The site on this SCP2 domain-containing protein from Bacillales posed a mixed chemical problem. Its helices presented greasy methionine, phenylalanine and valine side chains, while the neighbouring strands and loops combined hydrophobic patches with acidic and polar groups. A binder had to cover the nonpolar surface without leaving buried polar groups unpaired.

Target sequence: MGNPLNALSLDEIWAKIGQELEAKPEPIQDEHIRYEFIIDEKGEVTRWQLLLDKGRAEIFPGIAGEPACTLELSGKHFRKLLTGDLNSMAAFMTGKLKVFGNVGFALKLENLLKEYQFTG

Starting nanobody (VHH): EVQLQESGGGLVQAGGSLRLSCAASGSTFSTLIMGWYRQAPGKQREVVAVILSDGSAYYVDSVKGRFTISRDNAKNTVYLQMNSLKPEDTAVYYCNVLPQRPGYPPEWGKGTLVTVSS

Predicted complex (target, then binder):
């Protein structure tokens, strides 16, 4: 059974992330944090940043600032993270997810993403 | 840069216990995320346990309830207490420091052999 985000490019997925975060700011109202994602999509590595700031979200292709937490994972595992099919600590333990900076922020991100549906 | 030295390996009977130690040199031990990995003959190296800087510990399912990872920041040392050992635990055990920045490799110790006889 394939992940429903498999039909979308990374650009399309990030657009959906932005739309969902804008439409439902309540789960990020108390956030002030920059995440970085290094995503290996079928051998092509790209870097993205997500700034969460008091109910607002901003998405940057490339480097836009100093992240508090960097997540490195495949495009497959990134899609699983967004749909709630990836346990970030188990992925961290097995090397499917590399985390730099505070690992607690990666766990917080996983819980925050459960407030959203990026498939619609 | 961190230099790592494991000790405490040896031959033990099934059902027995061993305590592994990993001494780290370098100035920032208390901020490091440390791990124990193992490599059985002919197999790839696999994670066993990880301990965060705050002491939170995480384990692969095959060792939960039998192994305990801990750290002593005053001694710059991480430990692996291995209880209820099984022959399938036979491996070279490595400690490591997880990468601190993207693009940097993990730093590994030299390994210590654990052999569990039936």

All structures and all gains or losses in binding were computed predictions, and none was checked by experiment. Residues are numbered sequentially along each chain, with no antibody numbering scheme. Every change was made in the binder and compared with the reference, the best design up to that point. The first reference was the starting nanobody, which had no reliable modelled pose.

## Trial 1: Ile33Asp and Pro106Arg

With Ile33Asp in CDR1 and Pro106Arg in CDR3, the nanobody outperformed the start in silico by a wide margin and became the reference. It now had a defined pose, in which binder Asp33 hydrogen-bonded to the backbone of target Val103, something an isoleucine side chain cannot do. Binder Arg106 made no lasting contact. The aspartate was the more obvious explanation, but neither change was tested alone.

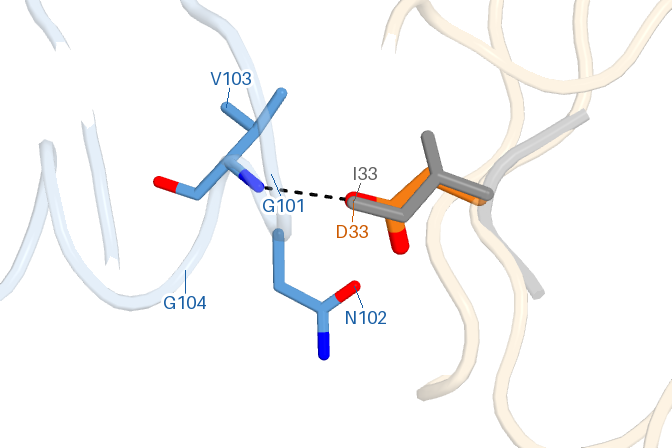
Ile33Asp near target Gly101 to Gly104, with the old binder laid onto the new pose; the old side chain is gray, the new one orange and the target's residues blue. Dashes in these pictures mark polar contacts in a single prediction; a bond that most other predictions lack is treated as absent in the text.

## Trial 2: Gln100Val

Gln100Val, in CDR3, gave a much poorer predicted binder and was dropped. Binder Gln100 had shared a main-chain hydrogen bond with target Gly101, whereas the variant could not be placed reliably. Valine branches next to the backbone and may have disfavoured the loop shape needed for that bond.

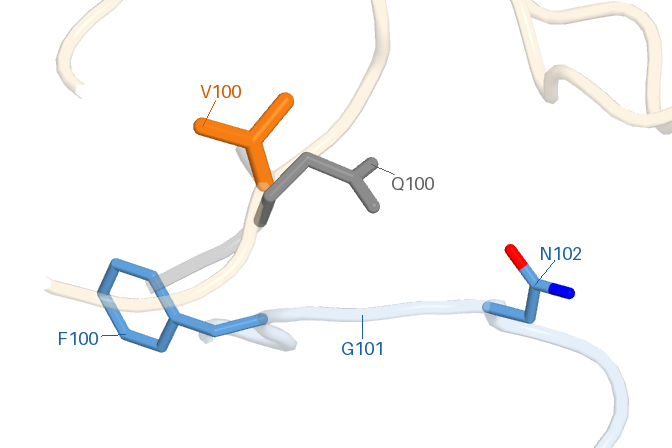
Gln100Val on the earlier design's pose, beside target Phe100, Gly101 and Asn102.

## Trial 3: Gln100Arg

Gln100Arg underperformed in silico, so glutamine stayed. The arginine kept the main-chain bond to target Gly101, and binder Leu98 gained packing against target Val103. These contacts did not explain the decline.

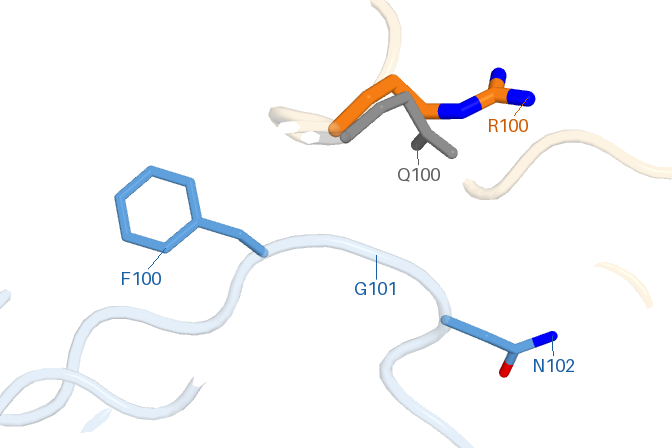
Gln100Arg beside target Phe100, Gly101 and Asn102.

## Trial 4: Thr28Ile and Ser53Thr

Thr28Ile in CDR1 and Ser53Thr in CDR2 together made a better predicted binder, and both were carried forward. Neither position touched the target consistently, before or after. An effect on the binder's own loops was possible, but the contacts offered no explanation.

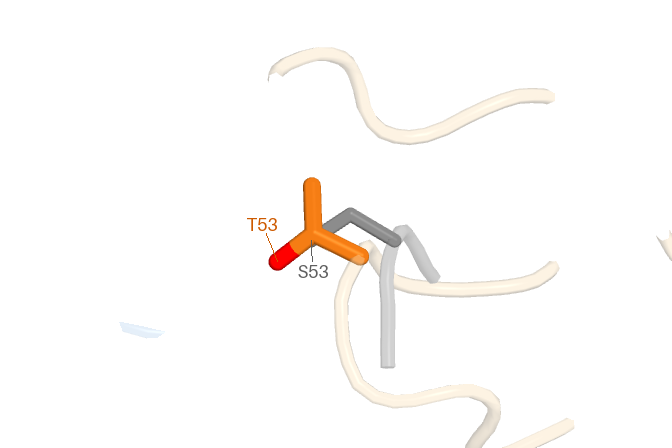
Ser53Thr, with no target residue near enough to be drawn.

## Trial 5: Pro99Val

The CDR3 change Pro99Val underperformed badly in silico and was discarded. Binder Pro99 had rested against target Phe100 and shared a main-chain hydrogen bond with target Gly101. Valine, though similar in size and also nonpolar, yielded no dependable pose, suggesting that proline's restraint on the backbone mattered.

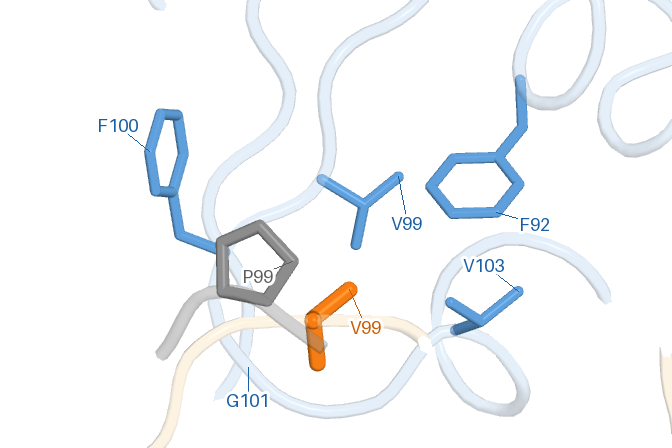
Pro99Val among target Phe92, Val99, Phe100, Gly101 and Val103.

## Trial 6: Leu52Gly and Pro99Gln

Pairing Leu52Gly in CDR2 with Pro99Gln produced a far poorer predicted binder, and neither was kept. The pose became uncertain. Glycine removed the side chain that had covered target Val103, while glutamine replaced the ring that had met target Phe100. Since replacing proline alone had already been costly, the value of binder Leu52 remained unknown.

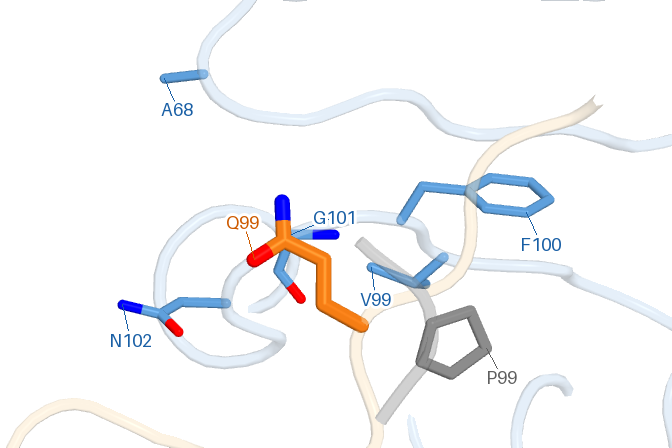
Pro99Gln on the earlier design's pose, near target Ala68 and Val99 to Asn102.

## Trial 7: Gln100Tyr

With Gln100Tyr, the design heavily underperformed the reference in silico, and the change was set aside. No credible pose remained to show the main-chain bond to target Gly101. Branched, charged and aromatic replacements had all fared worse, perhaps because a slim, neutral side chain best suited the space beside this target loop.

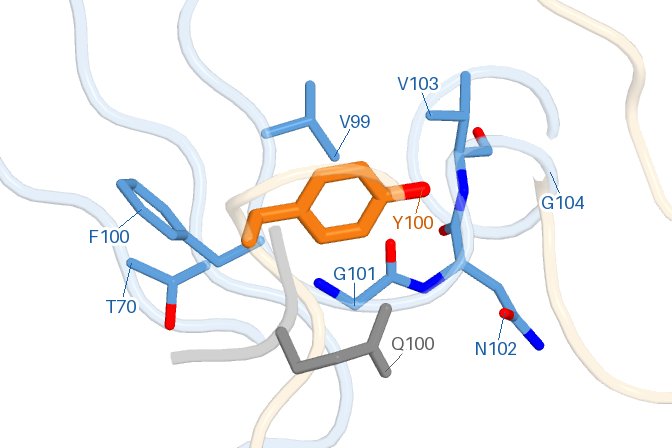
Gln100Tyr on the earlier design's pose, near target Thr70 and Val99 to Gly104.

## Trial 8: Leu98Gln

Leu98Gln, in CDR3, outperformed the reference in silico and took its place. The leucine had packed against target Phe92. Glutamine kept that contact, added packing against target Val103 and hydrogen-bonded to the backbones of target Val99 and Gly101. Its methylenes apparently served the greasy surface while its amide satisfied backbone groups that leucine could not.

Nearby contacts shifted too. The backbones of binder Thr31 and Asp33 gained hydrogen bonds to target Asn102, and binder Gln100 exchanged its main-chain bond with target Gly101 for packing against it.

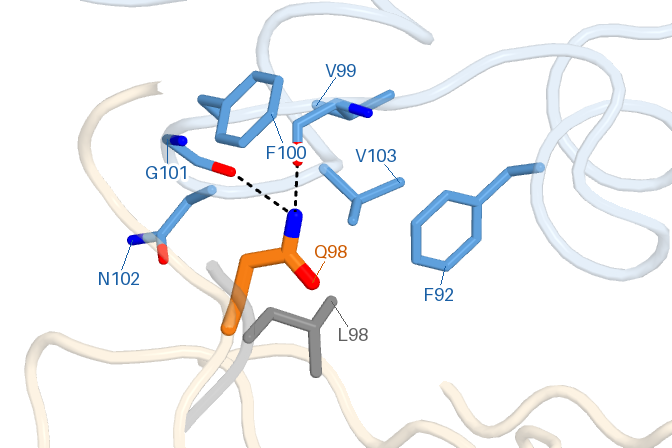
Leu98Gln among target Phe92 and Val99 to Val103.

## Trial 9: Gln98Leu and Gln100Arg

Gln98Leu combined with Gln100Arg was a much poorer predicted binder, so both glutamines stayed. The leucine retained only the contact with target Phe92, and the backbones of binder Thr31 and Asp33 lost their bonds to target Asn102. Binder Arg100 hydrogen-bonded to that asparagine instead of packing against target Gly101, evidently without making up the loss. Both residues had also been the less favoured choice when compared singly.

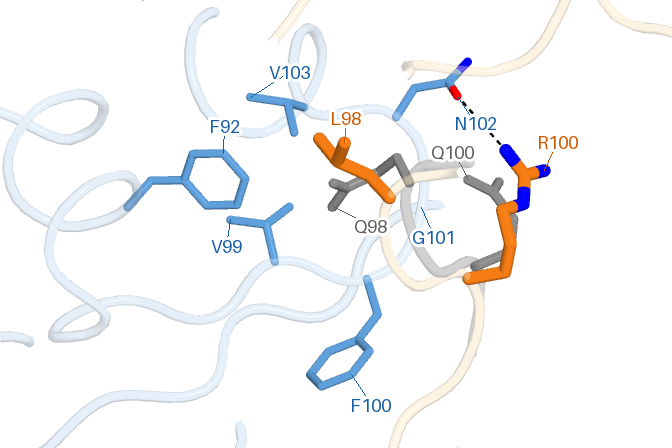
Gln98Leu and Gln100Arg near target Phe92 and Val99 to Val103.

## Trial 10: Asp33Lys and Thr53Asp

Asp33Lys with Thr53Asp underperformed sharply in silico and was not retained. Binder Asp33 had engaged target Asn102 and the backbone of target Val103, while binder Thr53 had only grazed that asparagine. The variant had no settled pose. Lysine cannot accept a hydrogen bond as aspartate can, a plausible cause, although the new charge at binder position 53 may have contributed.

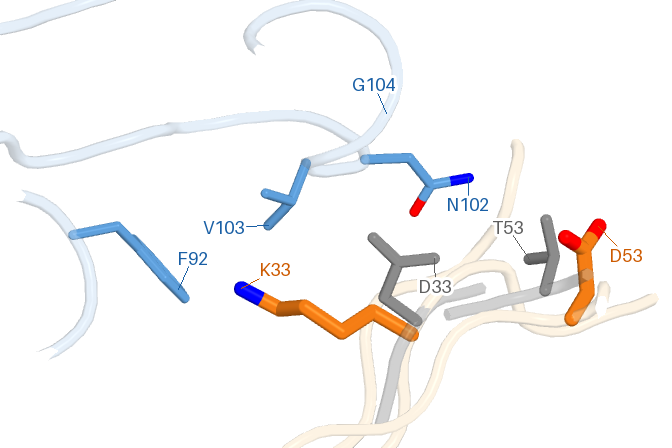
Asp33Lys and Thr53Asp on the earlier design's pose, near target Phe92, Asn102, Val103 and Gly104.

## Trial 11: Tyr58Trp and Gln98Thr

A far poorer predicted binder came from Tyr58Trp in CDR2 plus Gln98Thr, and the reference stood. Tryptophan lay against target Met89 as tyrosine had. Threonine still touched target Val103 but lost target Phe92 and the backbone hydrogen bonds, probably for lack of reach. Binder Gln100 regained its main-chain bond to target Gly101, yet the CDR1 backbone bonds to target Asn102 disappeared, as did binder Val50's contact with target Phe92. The losses pointed toward the threonine without clearing the tryptophan.

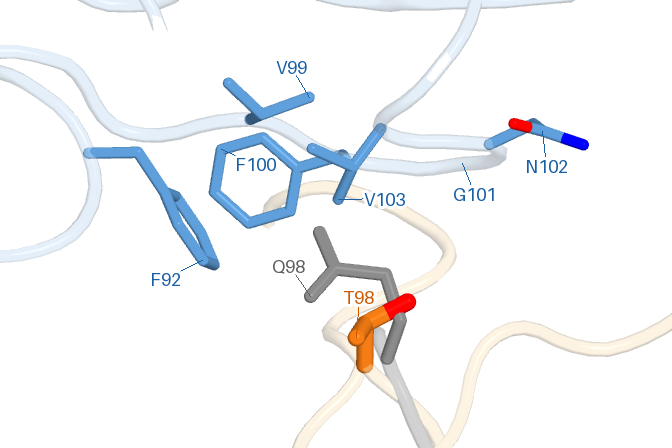
Gln98Thr among target Phe92 and Val99 to Val103.

## Trial 12: Leu32Met and Gln98Gly

The variant carrying Leu32Met in CDR1 and Gln98Gly greatly underperformed in silico and was abandoned. It could not be positioned with confidence. Binder Leu32 had merely brushed target Asn102, so the likelier cause was the glycine, which removed both the packing and the side-chain hydrogen bonds of binder Gln98.

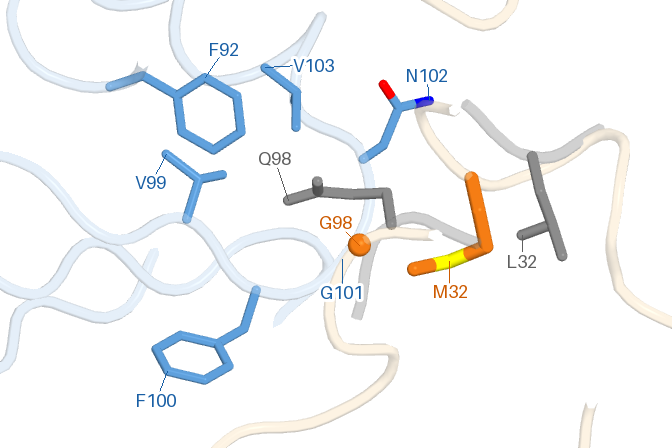
Gln98Gly and Leu32Met near target Phe92 and Val99 to Val103.

## Trial 13: Arg101Leu

Arg101Leu, in CDR3, made the nanobody a much poorer predicted binder, and arginine was kept. It had formed a salt bridge with Glu66 in a target loop. Leucine offered that carboxylate no partner and left the pose unresolved, suggesting that the charge pair helped to anchor CDR3.

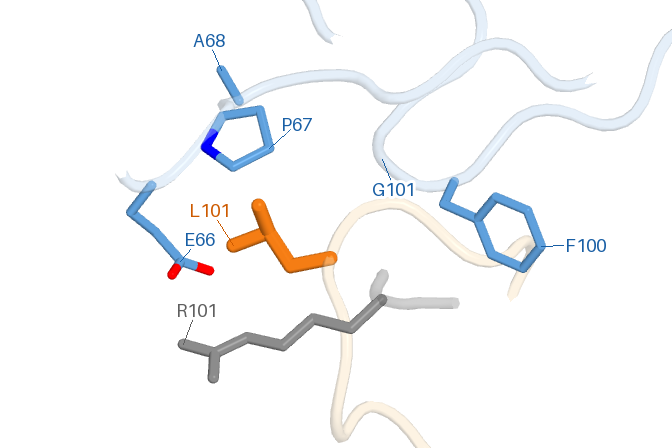
Arg101Leu on the earlier design's pose, near target Glu66, Pro67, Ala68, Phe100 and Gly101.

## Trial 14: Asp33Asn and Gln100Ile

Together, Asp33Asn and Gln100Ile underperformed by a large margin in silico, and both were dropped. No trustworthy pose emerged. Asparagine kept the aspartate's shape but removed its charge near the backbone of target Val103. Isoleucine put a branched side chain beside target Gly101, where valine had already fared badly, so the trial could not establish whether the charge was needed.

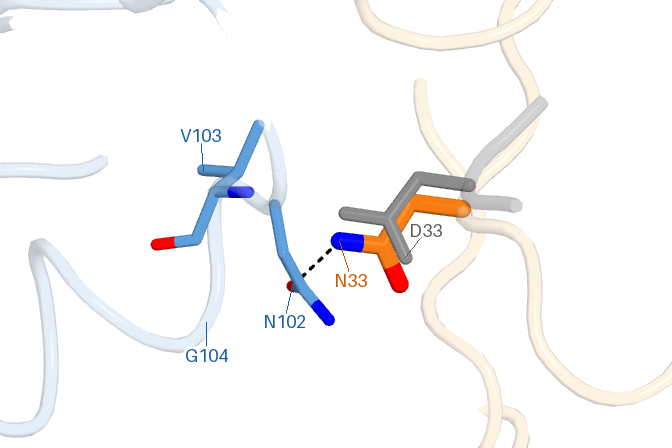
Asp33Asn beside target Asn102, Val103 and Gly104.

## Trial 15: Pro102Ile

The CDR3 change Pro102Ile gave a far poorer predicted binder and went no further. Binder Pro102 had nestled against Ile38, Thr70 and Phe100 on the target's strands. Isoleucine supported no clear pose despite being hydrophobic, so the proline's compact ring or its hold on the loop probably mattered.

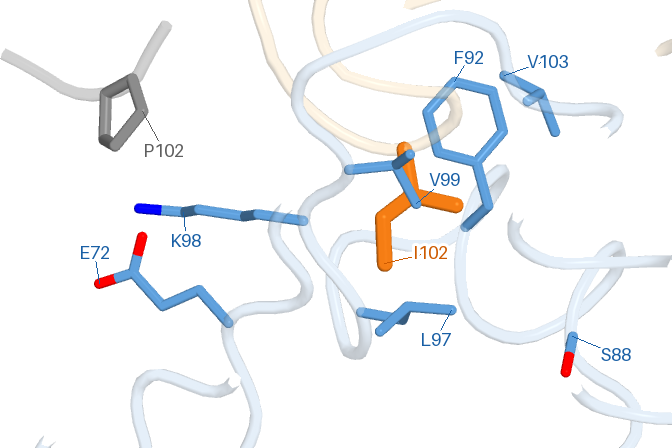
Pro102Ile on the earlier design's pose, with target residues including Phe92, Leu97, Lys98 and Val99.

## Trial 16: Gln98Tyr and Pro102Leu

Gln98Tyr and Pro102Leu jointly underperformed the reference severely in silico, and neither was adopted. The model found no convincing pose. Tyrosine was probably too bulky to reproduce the glutamine's bonds to target Val99 and Gly101, and leucine removed the proline ring from the target's strands. Either might have been enough.

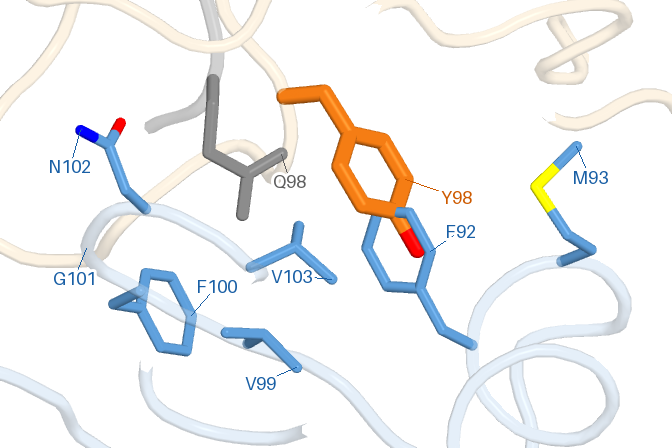
Gln98Tyr on the earlier design's pose, near target Phe92, Met93 and Val99 to Val103.

## Trial 17: Tyr59Gln

Tyr59Gln, in CDR2, performed about as well as the reference in silico and was not carried forward. Both side chains made only glancing contact with target Met93, consistent with a peripheral position that did not need an aromatic ring.

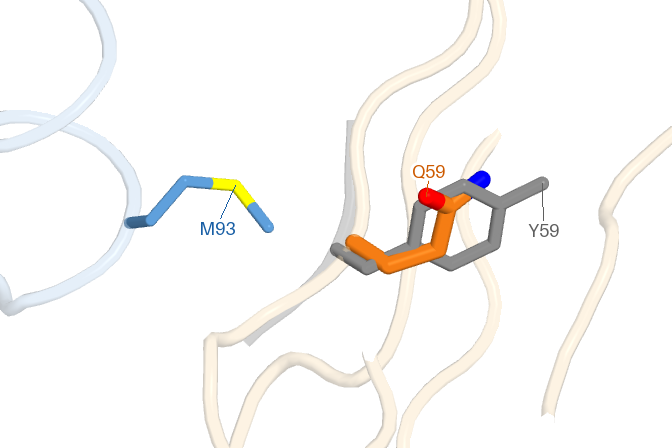
Tyr59Gln beside target Met93.

## Trial 18: Tyr58Ser and Tyr59Arg

With Tyr58Ser and Tyr59Arg, the design was a much poorer predicted binder, and the reference was unchanged. The pose was no longer well defined. Serine removed the ring that had covered target Met89, a likely cause given that binder position 59 had tolerated glutamine. A penalty from placing arginine near target Met93 could not be excluded.

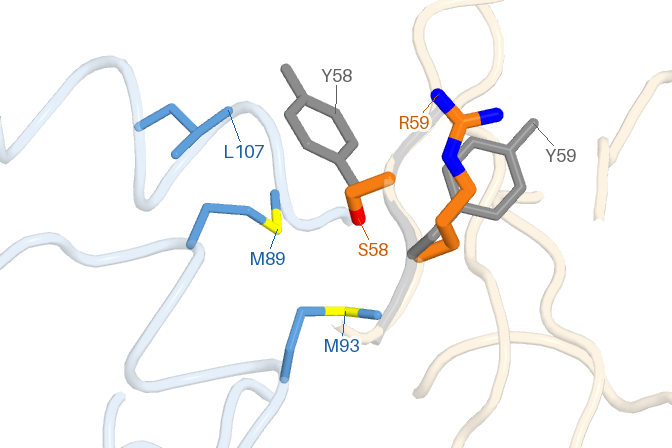
Tyr58Ser and Tyr59Arg on the earlier design's pose, near target Met89, Met93 and Leu107.

## The resulting design

The best design came from trial 8 and carried Thr28Ile, Ile33Asp, Ser53Thr, Leu98Gln and Pro106Arg. It was a far better predicted binder than the start and had a confidently modelled interface.

Final sequence: EVQLQESGGGLVQAGGSLRLSCAASGSIFSTLDMGWYRQAPGKQREVVAVILTDGSAYYVDSVKGRFTISRDNAKNTVYLQMNSLKPEDTAVYYCNVQPQRPGYPREWGKGTLVTVSS

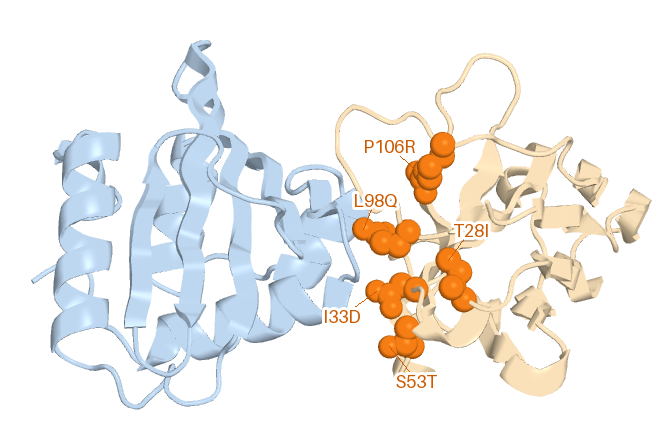
The whole final complex, with the target pale blue, the binder pale orange and the side chains that differ from the start as orange spheres.

## What this target wants from a binder

The predictions favoured polar partners for the target segment from Val99 to Val103. Glutamine at binder position 98 both reached that backbone and packed against target Phe92 and Val103. Binder Asp33 bonded to the backbone of target Val103, while the CDR1 backbone engaged target Asn102. The aspartate, however, was only ever changed alongside another residue.

In the rest of CDR3, the models preferred prolines at binder positions 99 and 102 against target Phe100 and its neighbouring strands, glutamine at 100 beside target Gly101, and arginine at 101 opposite target Glu66. The helical surface was covered by nonpolar or aromatic side chains: binder framework Val47 on target Met93, binder Val50 on target Phe92 and binder Tyr58 on target Met89. The valines were never varied.

The predictions argued against replacing either contact proline, removing the charge at binder position 101, or putting branched, aromatic or positive residues at 100. Every variant that replaced binder Gln98 or Asp33 also fared worse. Hydrophobic substitutions within binder positions 98 to 102 brought no predicted gain, even beside the target's greasy surface.